Mutating a nanobody against MliC

The target is MliC, the membrane-bound lysozyme inhibitor of c-type lysozyme from Pseudochrobactrum asaccharolyticum.

Target sequence: MKIIAGTALTTLAVLFSGATAFAAPTYLSCEFSGSQVFNFALDESKGTFGVYVPASGSERSAEGTFADGKASLNEGSVAWEIDLAKNTIIRDKRMVGEKDNGTCKSITAAESGFEE

Starting nanobody, numbered sequentially rather than by an antibody scheme: QVQLVESGGGVVQTGDSLMLSCTVSGHLPGILATGWFRQTPRKQREFVAAIKTSTGKEIYGNSVKGRFTVSRDNAKNMVYLRMNSLKPEDTAVYFCAVLKPDDRDSNGNDFYTYWGQGTQVTVSS

This is the structural model for those sequences.
Amino acid sequence: MKIIAGTALTTLAVLFSGATAFAAPTYLSCEFSGSQVFNFALDESKGTFGVYVPASGSERSAEGTFADGKASLNEGSVAWEIDLAKNTIIRDKRMVGEKDNGTCKSITAAESGFEE
Amino acid sequence: QVQLVESGGGVVQTGDSLMLSCTVSGHLPGILATGWFRQTPRKQREFVAAIKTSTGKEIYGNSVKGRFTVSRDNAKNMVYLRMNSLKPEDTAVYFCAVLKPDDRDSNGNDFYTYWGQGTQVTVSS
């Protein structure tokens, strides 16, 4: 009844997962009129804002702004602003002077198309 | 596929005017807009002004509205930025930009932007 020699490693690897509670990114899928879909990866702790385009497979990420319950990214010709409380998004098509609105829903990292 | 060459940058004084030029060459069909961005030490590229290809409509960023004018010469495939009443905060690298549809996006949802190499504008106080 005592021959359980040191397989006690069960535990440890588990316990430092407490840090993950603060760093998990938020993944969103947002849809505009005409079934235009963009997926986003938002990591406020790192300050990163990712854009994935399912229709083309394009993926890009840059430093975003996280303030007042909103996440935003200025990509130059396009700027994004996501209202995290309302699950809405504005796409500002800067060079053509047009804005449109979309709605967002939470998705998993696996559903998002972002490389892990 | 599209080449952009800026010129006209330099060092000027507060209150001065300066005109930037951009020559656009290469595969011109499908251009939706041509315009200007700038990048300061604060990192993010800021939209300055653009002109829509089909309508000639001019679009301005809030920080330059009323001071800057974008214009074009279609015969020469050139776009211009006239900058009046320059301030130290206008100091930046100015980039010419061309907007086209992203060919990889079969739905036409996304865009691709071509950039010039930039020209420095420095406004002394």
């Amino acid at each position: 009844m005592k021959i359980i020699a040191g397989t006690a490693l069960t535990t440890l690897a588990v316990l430092f997962s407490g840090a993950t509670a603060f760093a998990a990114p938020t993944y969103l899928s947002c849809e505009f009129s005409g079934s235009q879909v963009f997926n986003f990866a938002l990591d406020e702790s790192k300050g990163t804002f990712g854009v994935y385009v399912p229709a083309s497979g394009s993926e890009r990420s840059a430093e975003g702004t996280f303030a007042d319950g909103k996440a935003s990214l200025n990509e130059g010709s396009v700027a994004w602003e996501i209202d995290l409380a309302k699950n809405t998004i504005i796409r500002d098509k800067r060079m053509v002077g047009e804005k449109d609105n979309g709605t967002c829903k939470s998705i998993t990292a696996a559903e998002s198309g972002f490389e892990e | 596929q599209v080449q952009l060459v800026e010129s006209g940058g330099g060092v000027v004084q507060t209150g001065d005017s300066l005109m930037l030029s951009c020559t656009v060459s290469g595969h011109l069909p499908g251009i939706l807009a041509t315009g200007w961005f700038r990048q300061t030490p604060r990192k993010q590229r800021e939209f300055v002004a653009a002109i829509k290809t089909s309508t000639g409509k001019e679009i301005y960023g809030n920080s330059v509205k009323g001071r800057f004018t974008v214009s074009r010469d279609n015969a020469k495939n050139m776009v211009y930025l006239r900058m009046n009443s320059l301030k130290p905060e206008d100091t930046a690298v100015y980039f010419c930009a061309v907007l086209k549809p992203d060919d990889r996006d079969s739905n036409g949802n996304d865009f691709y932007t071509y950039w010039g190499q930039g020209t420095q504008v420095t406004v002394s106080s």

Every structure and binding effect here is a computed prediction, not a measurement.

Design 1 makes G35A and D102Q in the starting binder, our first reference (the best design so far). G35 in CDR1 grazes target M95, and D102 in CDR3 grazes target S56. True or false: predicted binding falls below the reference's.

Result: True, far below, with no reliable pose. Alanine may crowd M95, but either mutation could be responsible.

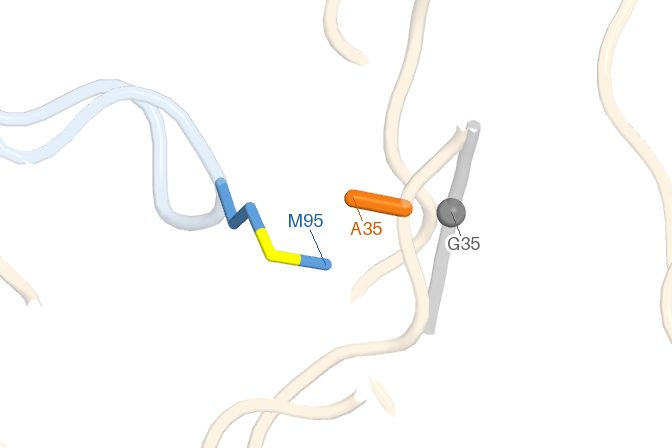
G35A near target M95, overlaid on the reference pose, with the old residue gray, the new orange and the target blue. Only one of the repeated predictions is pictured each time, with dashes for its possible hydrogen bonds; the text counts only contacts that most of the models share.

Design 2 makes F111L in CDR3, where phenylalanine rests against target V78 and K93. Which way does predicted affinity move?

Result: Hardly at all, so the reference stays. Leucine keeps both contacts, suggesting that a hydrophobic side chain suffices without an aromatic ring.

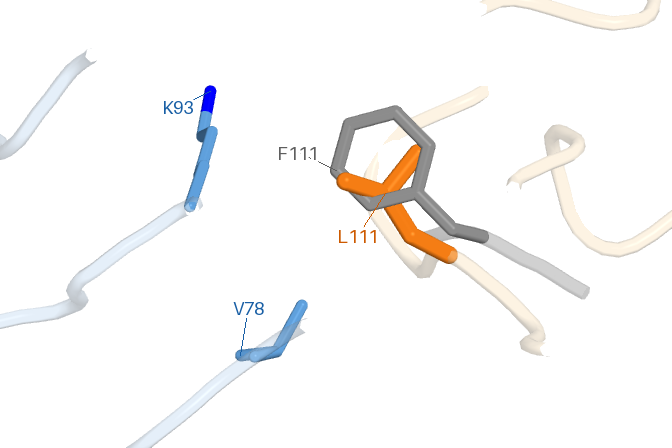
F111L with target V78 and K93.

Design 3 makes T34V in CDR1 and N107S in CDR3. The original residues brush target M95 and A55, respectively. What does this do to predicted affinity?

Result: It leaves it about the same, and neither mutation is kept. Both light contacts persist and probably contribute little.

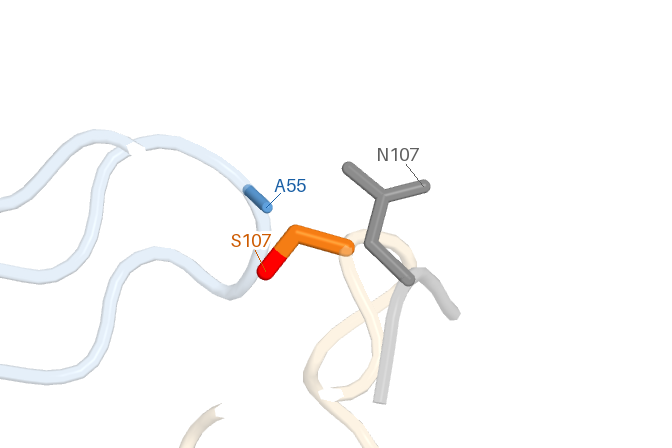
N107S with target A55.

Design 4 makes G35R, replacing the binder glycine that skims target M95. True or false: the binder is expected to bind less well than the reference.

Result: True, by a wide margin, and its placement is uncertain. There is probably no room for a long, charged side chain beside M95.

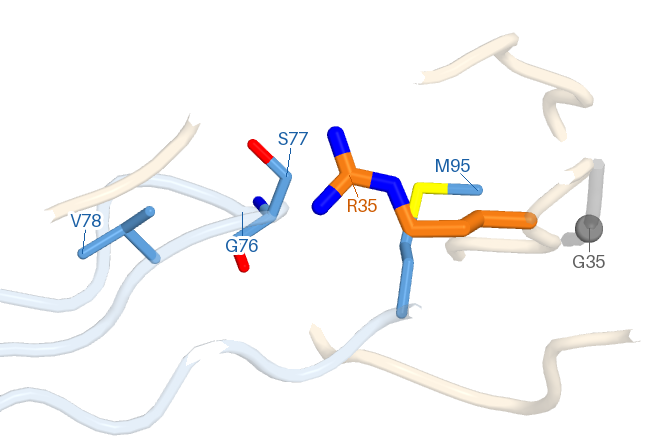
G35R overlaid on the reference pose, with target G76, S77, V78 and M95.

Design 5 makes K52M and I59E in CDR2. K52 lies against target V96 and forms a salt bridge with E98, while I59 contacts target V96 and G97. In which direction does predicted affinity go?

Result: Steeply downward, with no dependable pose. Methionine cannot form the salt bridge, and glutamate brings charge to a nonpolar contact, so either could hurt.

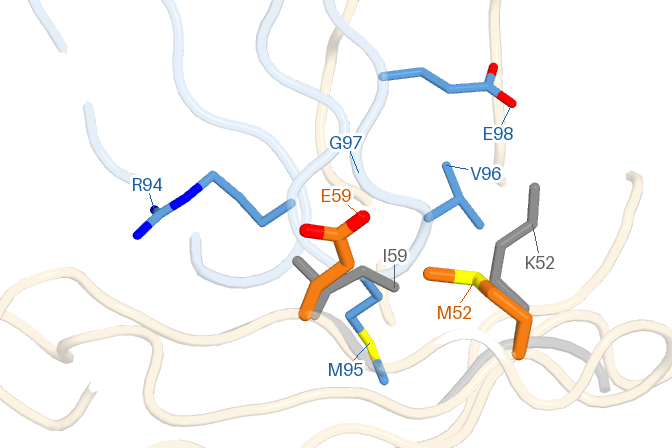
K52M and I59E overlaid on the reference pose, near target V96, G97 and E98.

Design 6 makes A50R and K52D in CDR2. A50 sits against target M95, and K52 meets target V96 and E98. What happens to predicted affinity?

Result: It drops sharply, and no convincing complex emerges. Arginine may crowd M95, and aspartate may repel E98.

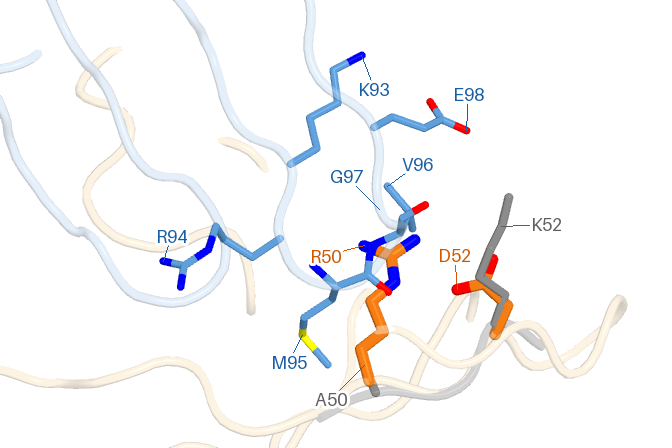
A50R and K52D overlaid on the reference pose, with target K93 through E98.

Design 7 makes D102E, lengthening a binder side chain that only brushes target S56. True or false: modelled binding weakens.

Result: True, greatly, and the pose is unresolved. The charge is unchanged, and so faint a contact does not explain the loss.

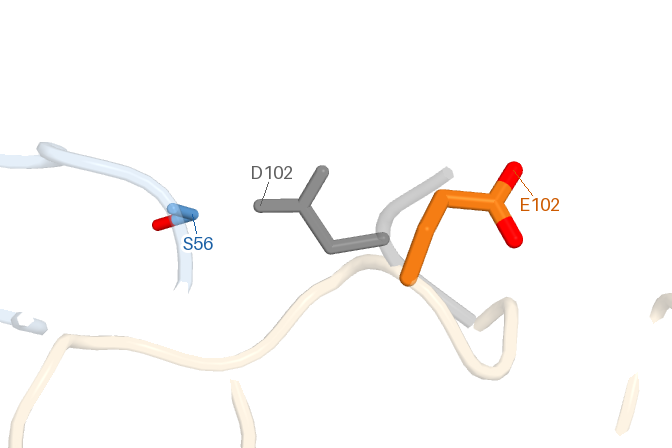
D102E overlaid on the reference pose, with target S56.

Design 8 makes A33F in CDR1 and D105Y in CDR3. A33 presses against target M95, while D105 skims target V53, A55 and S56. Which way does predicted affinity shift?

Result: Far downward, without a trustworthy pose. A ring may not fit where alanine meets M95, though the tyrosine could also contribute.

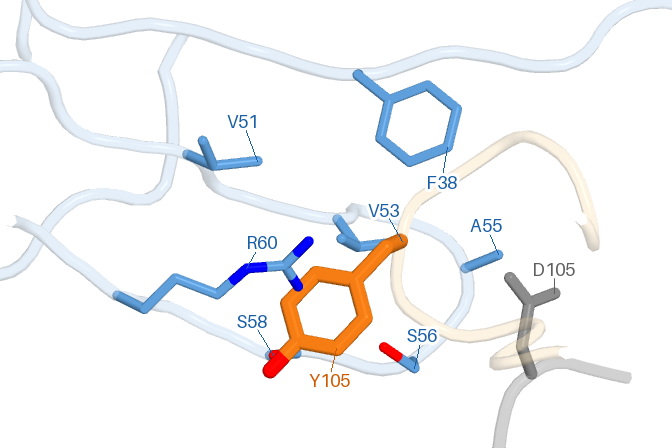
D105Y overlaid on the reference pose, near target V53, A55 and S56.

Design 9 makes L28I in CDR1 and N109G in CDR3. L28 has no lasting target contact, while N109 leans on target Q36 and makes a backbone hydrogen bond to target R91. What does the pair do to predicted affinity?

Result: It raises it, and this design becomes the reference. I28 makes no regular contact, and G109 keeps the hydrogen bond but loses the Q36 packing. Glycine may let the loop settle more comfortably, although neither mutation is tested alone.

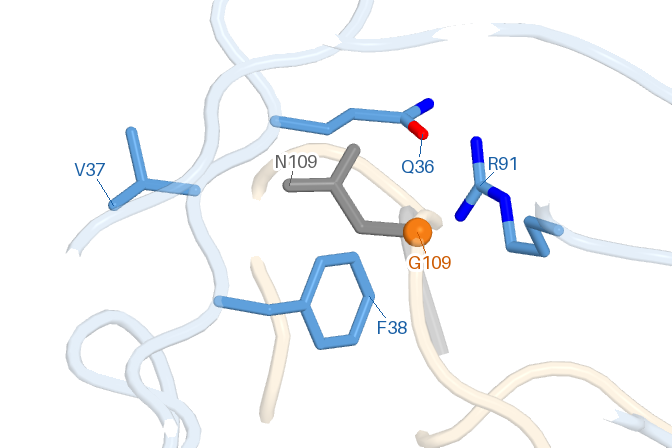
N109G with target Q36, V37, F38 and R91.

Design 10 makes T34A and G35L, at two binder positions that lightly touch target M95. True or false: predicted binding falls short of the new reference.

Result: True, far short, with no reliable placement. Crowding at position 35 would fit designs 1 and 4, but this pair cannot isolate it.

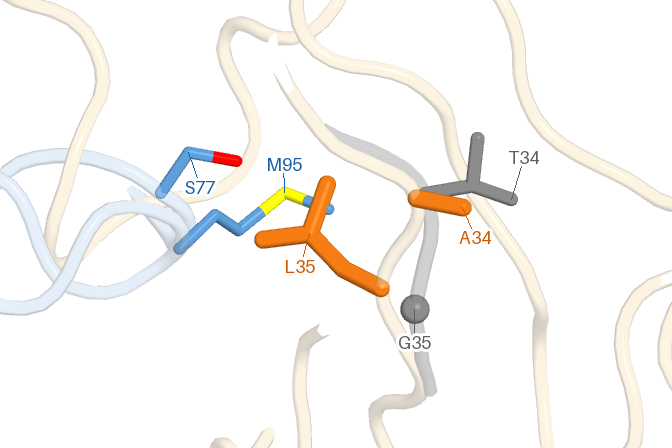
T34A and G35L overlaid on the reference pose, with target S77 and M95.

Design 11 makes D105K, reversing the charge of a binder residue that grazes target V53, A55 and S56. Where does predicted affinity go?

Result: It roughly stays put, and the reference stands. Lysine brushes only S56, suggesting that charge matters little here.

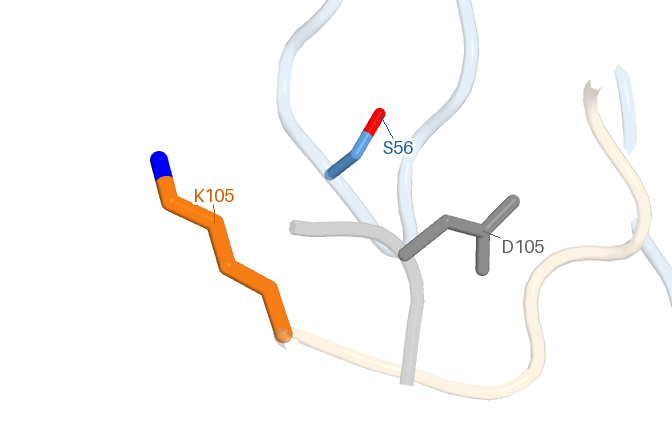
D105K with target S56, the reference binder overlaid on the new pose.

Design 12 makes L32K in CDR1 and K52F in CDR2. L32 skims target V96, while K52 contacts it and pairs with target E98. What is the effect on predicted affinity?

Result: A large reduction, with the pose left uncertain. Losing lysine at 52 or adding charge beside hydrophobic V96 could account for it.

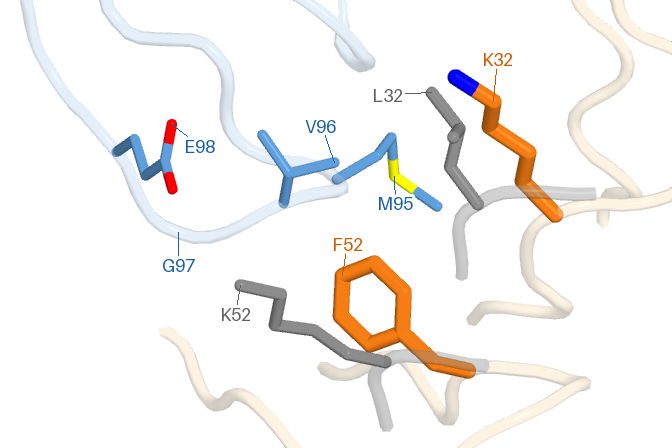
L32K and K52F with target M95 through E98.

Design 13 makes K52Y and N107E. Binder K52 engages target V96 and E98, and binder N107 now brushes target G34, S35 and Q36. True or false: this design is expected to bind less well than the reference.

Result: True, much less well, and no clear pose emerges. Every K52 replacement accompanies a large loss, which suggests that lysine matters, but each comes with a second mutation.

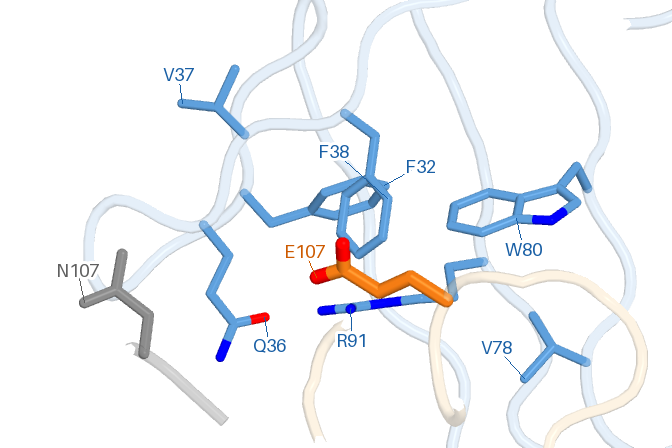
N107E overlaid on the reference pose, near target Q36, F38 and R91.

Design 14 makes D102I and N107A. Binder D102 lightly touches target S56, and binder N107 skims target G34 through Q36. Which way does predicted affinity move?

Result: Downward. I102 grazes target S58, and A107 grazes target Q36 and A55. Aspartate at 102 may help shape the loop, consistent with designs 1 and 7, but N107A could share the blame.

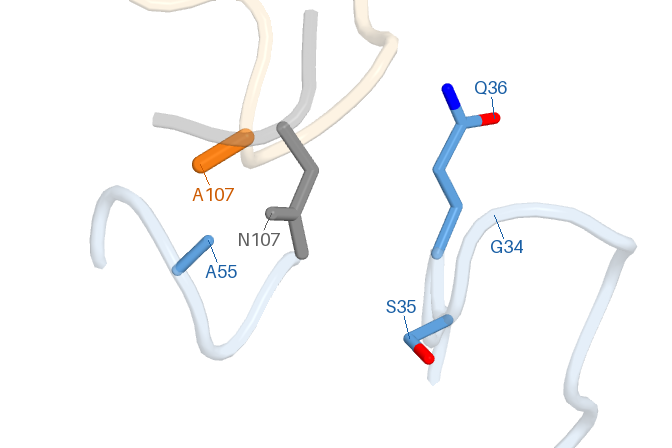
N107A with target G34, S35, Q36 and A55.

Design 15 makes T55D in CDR2, where threonine has no consistent contact with the target. What does this do to predicted affinity?

Result: It raises it, and T55D joins the reference. Aspartate makes no lasting contact either, so the contacts leave the gain unexplained.

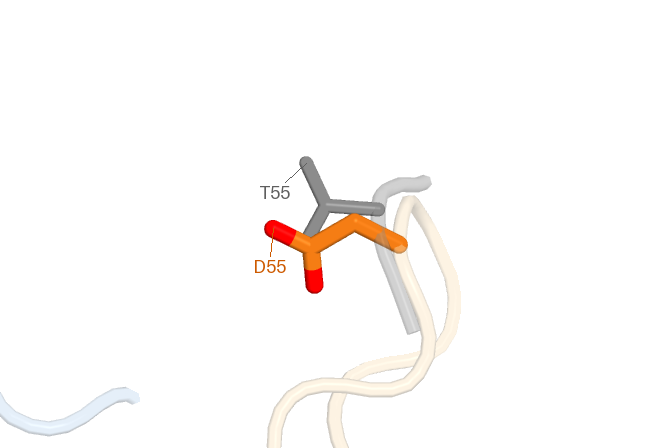
T55D, with no target residue near enough to draw.

Design 16 makes G35K in CDR1 and T113V in CDR3. G35 brushes target M95, and T113 hydrogen-bonds to target S77. True or false: predicted binding weakens.

Result: True, severely, with no credible pose. Lysine may crowd M95, and valine lacks the hydroxyl for the S77 bond, so both are suspects.

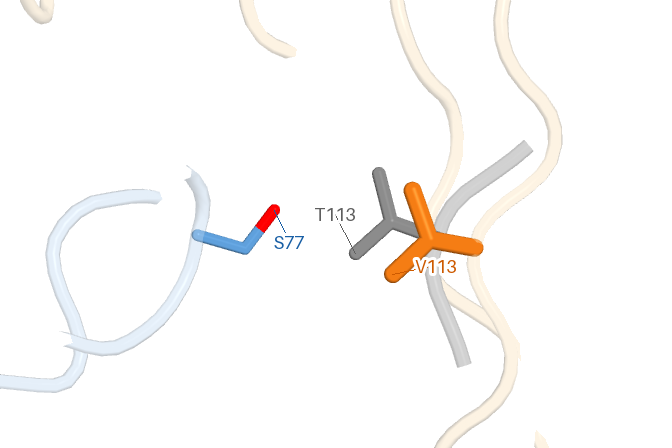
T113V overlaid on the reference pose, with target S77.

Design 17 makes R104D in CDR3, where arginine lies against target S56. In which direction does predicted affinity shift?

Result: Downward. Aspartate only skims target A55 and S56, probably because it lacks arginine's reach, though the reversed charge may also matter.

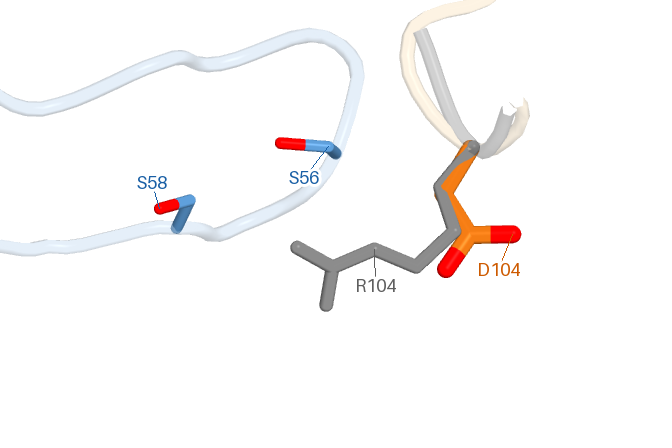
R104D with target S56 and S58.

Design 18 makes T34A in CDR1 and Y112I in CDR3. T34 grazes target M95, and Y112 has no regular target contact. What happens to predicted affinity?

Result: It rises, and both mutations are kept. A34 still grazes M95, I112 gains no lasting contact, and binder Q44 loses its hydrogen bond and packing with target N74. These contacts do not explain the gain, and neither mutation can be credited alone.

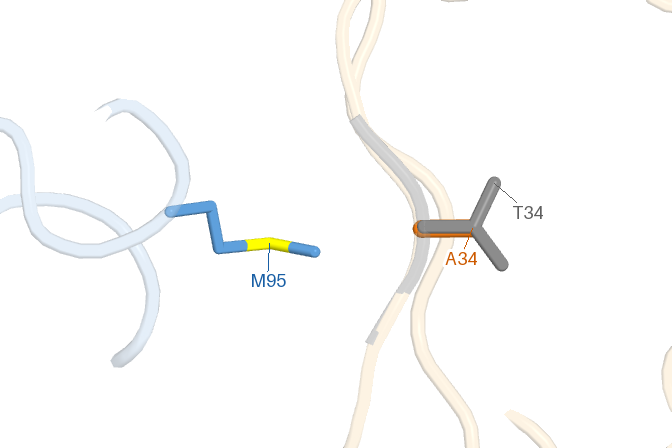
T34A with target M95.

Design 18 is the best overall. It carries L28I, T34A, T55D, N109G and Y112I, and is predicted to bind far better than the starting nanobody.

Final sequence: QVQLVESGGGVVQTGDSLMLSCTVSGHIPGILAAGWFRQTPRKQREFVAAIKTSDGKEIYGNSVKGRFTVSRDNAKNMVYLRMNSLKPEDTAVYFCAVLKPDDRDSNGGDFITYWGQGTQVTVSS

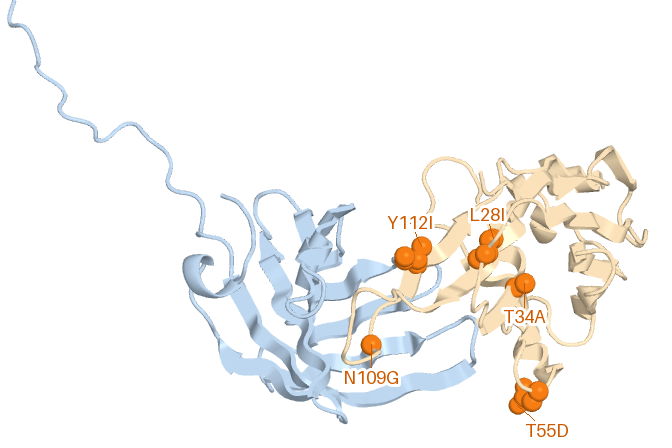
The final complex, with the target pale blue, the binder pale orange and the mutated side chains as orange spheres.

The predictions favor a binder that surrounds target M95 with nonpolar side chains: small A33, A50 and A97, and larger F37, F47 and L99. Binder K52 and I59 cover target V96, although the salt bridge to target E98 is absent from the final model. Against target V78 and K93, either phenylalanine or leucine serves at position 111.

The favored design also keeps a set of polar residues. Binder D110 pairs with target R60, T113 hydrogen-bonds to target S77, N107 bonds to the backbone of target S35, and the long R104 reaches target S56. The backbones of binder R45 and G109 bond to target N74 and R91, respectively.

The predictions argue for keeping glycine at binder position 35 and aspartate at 102, and for avoiding aspartate at 104. With less certainty, because those mutations come in pairs, they discourage bulk at 33 or 50 and replacing K52. The predicted gains come from mutations at the margins of the interface or outside it, which leave the packing around target M95 intact.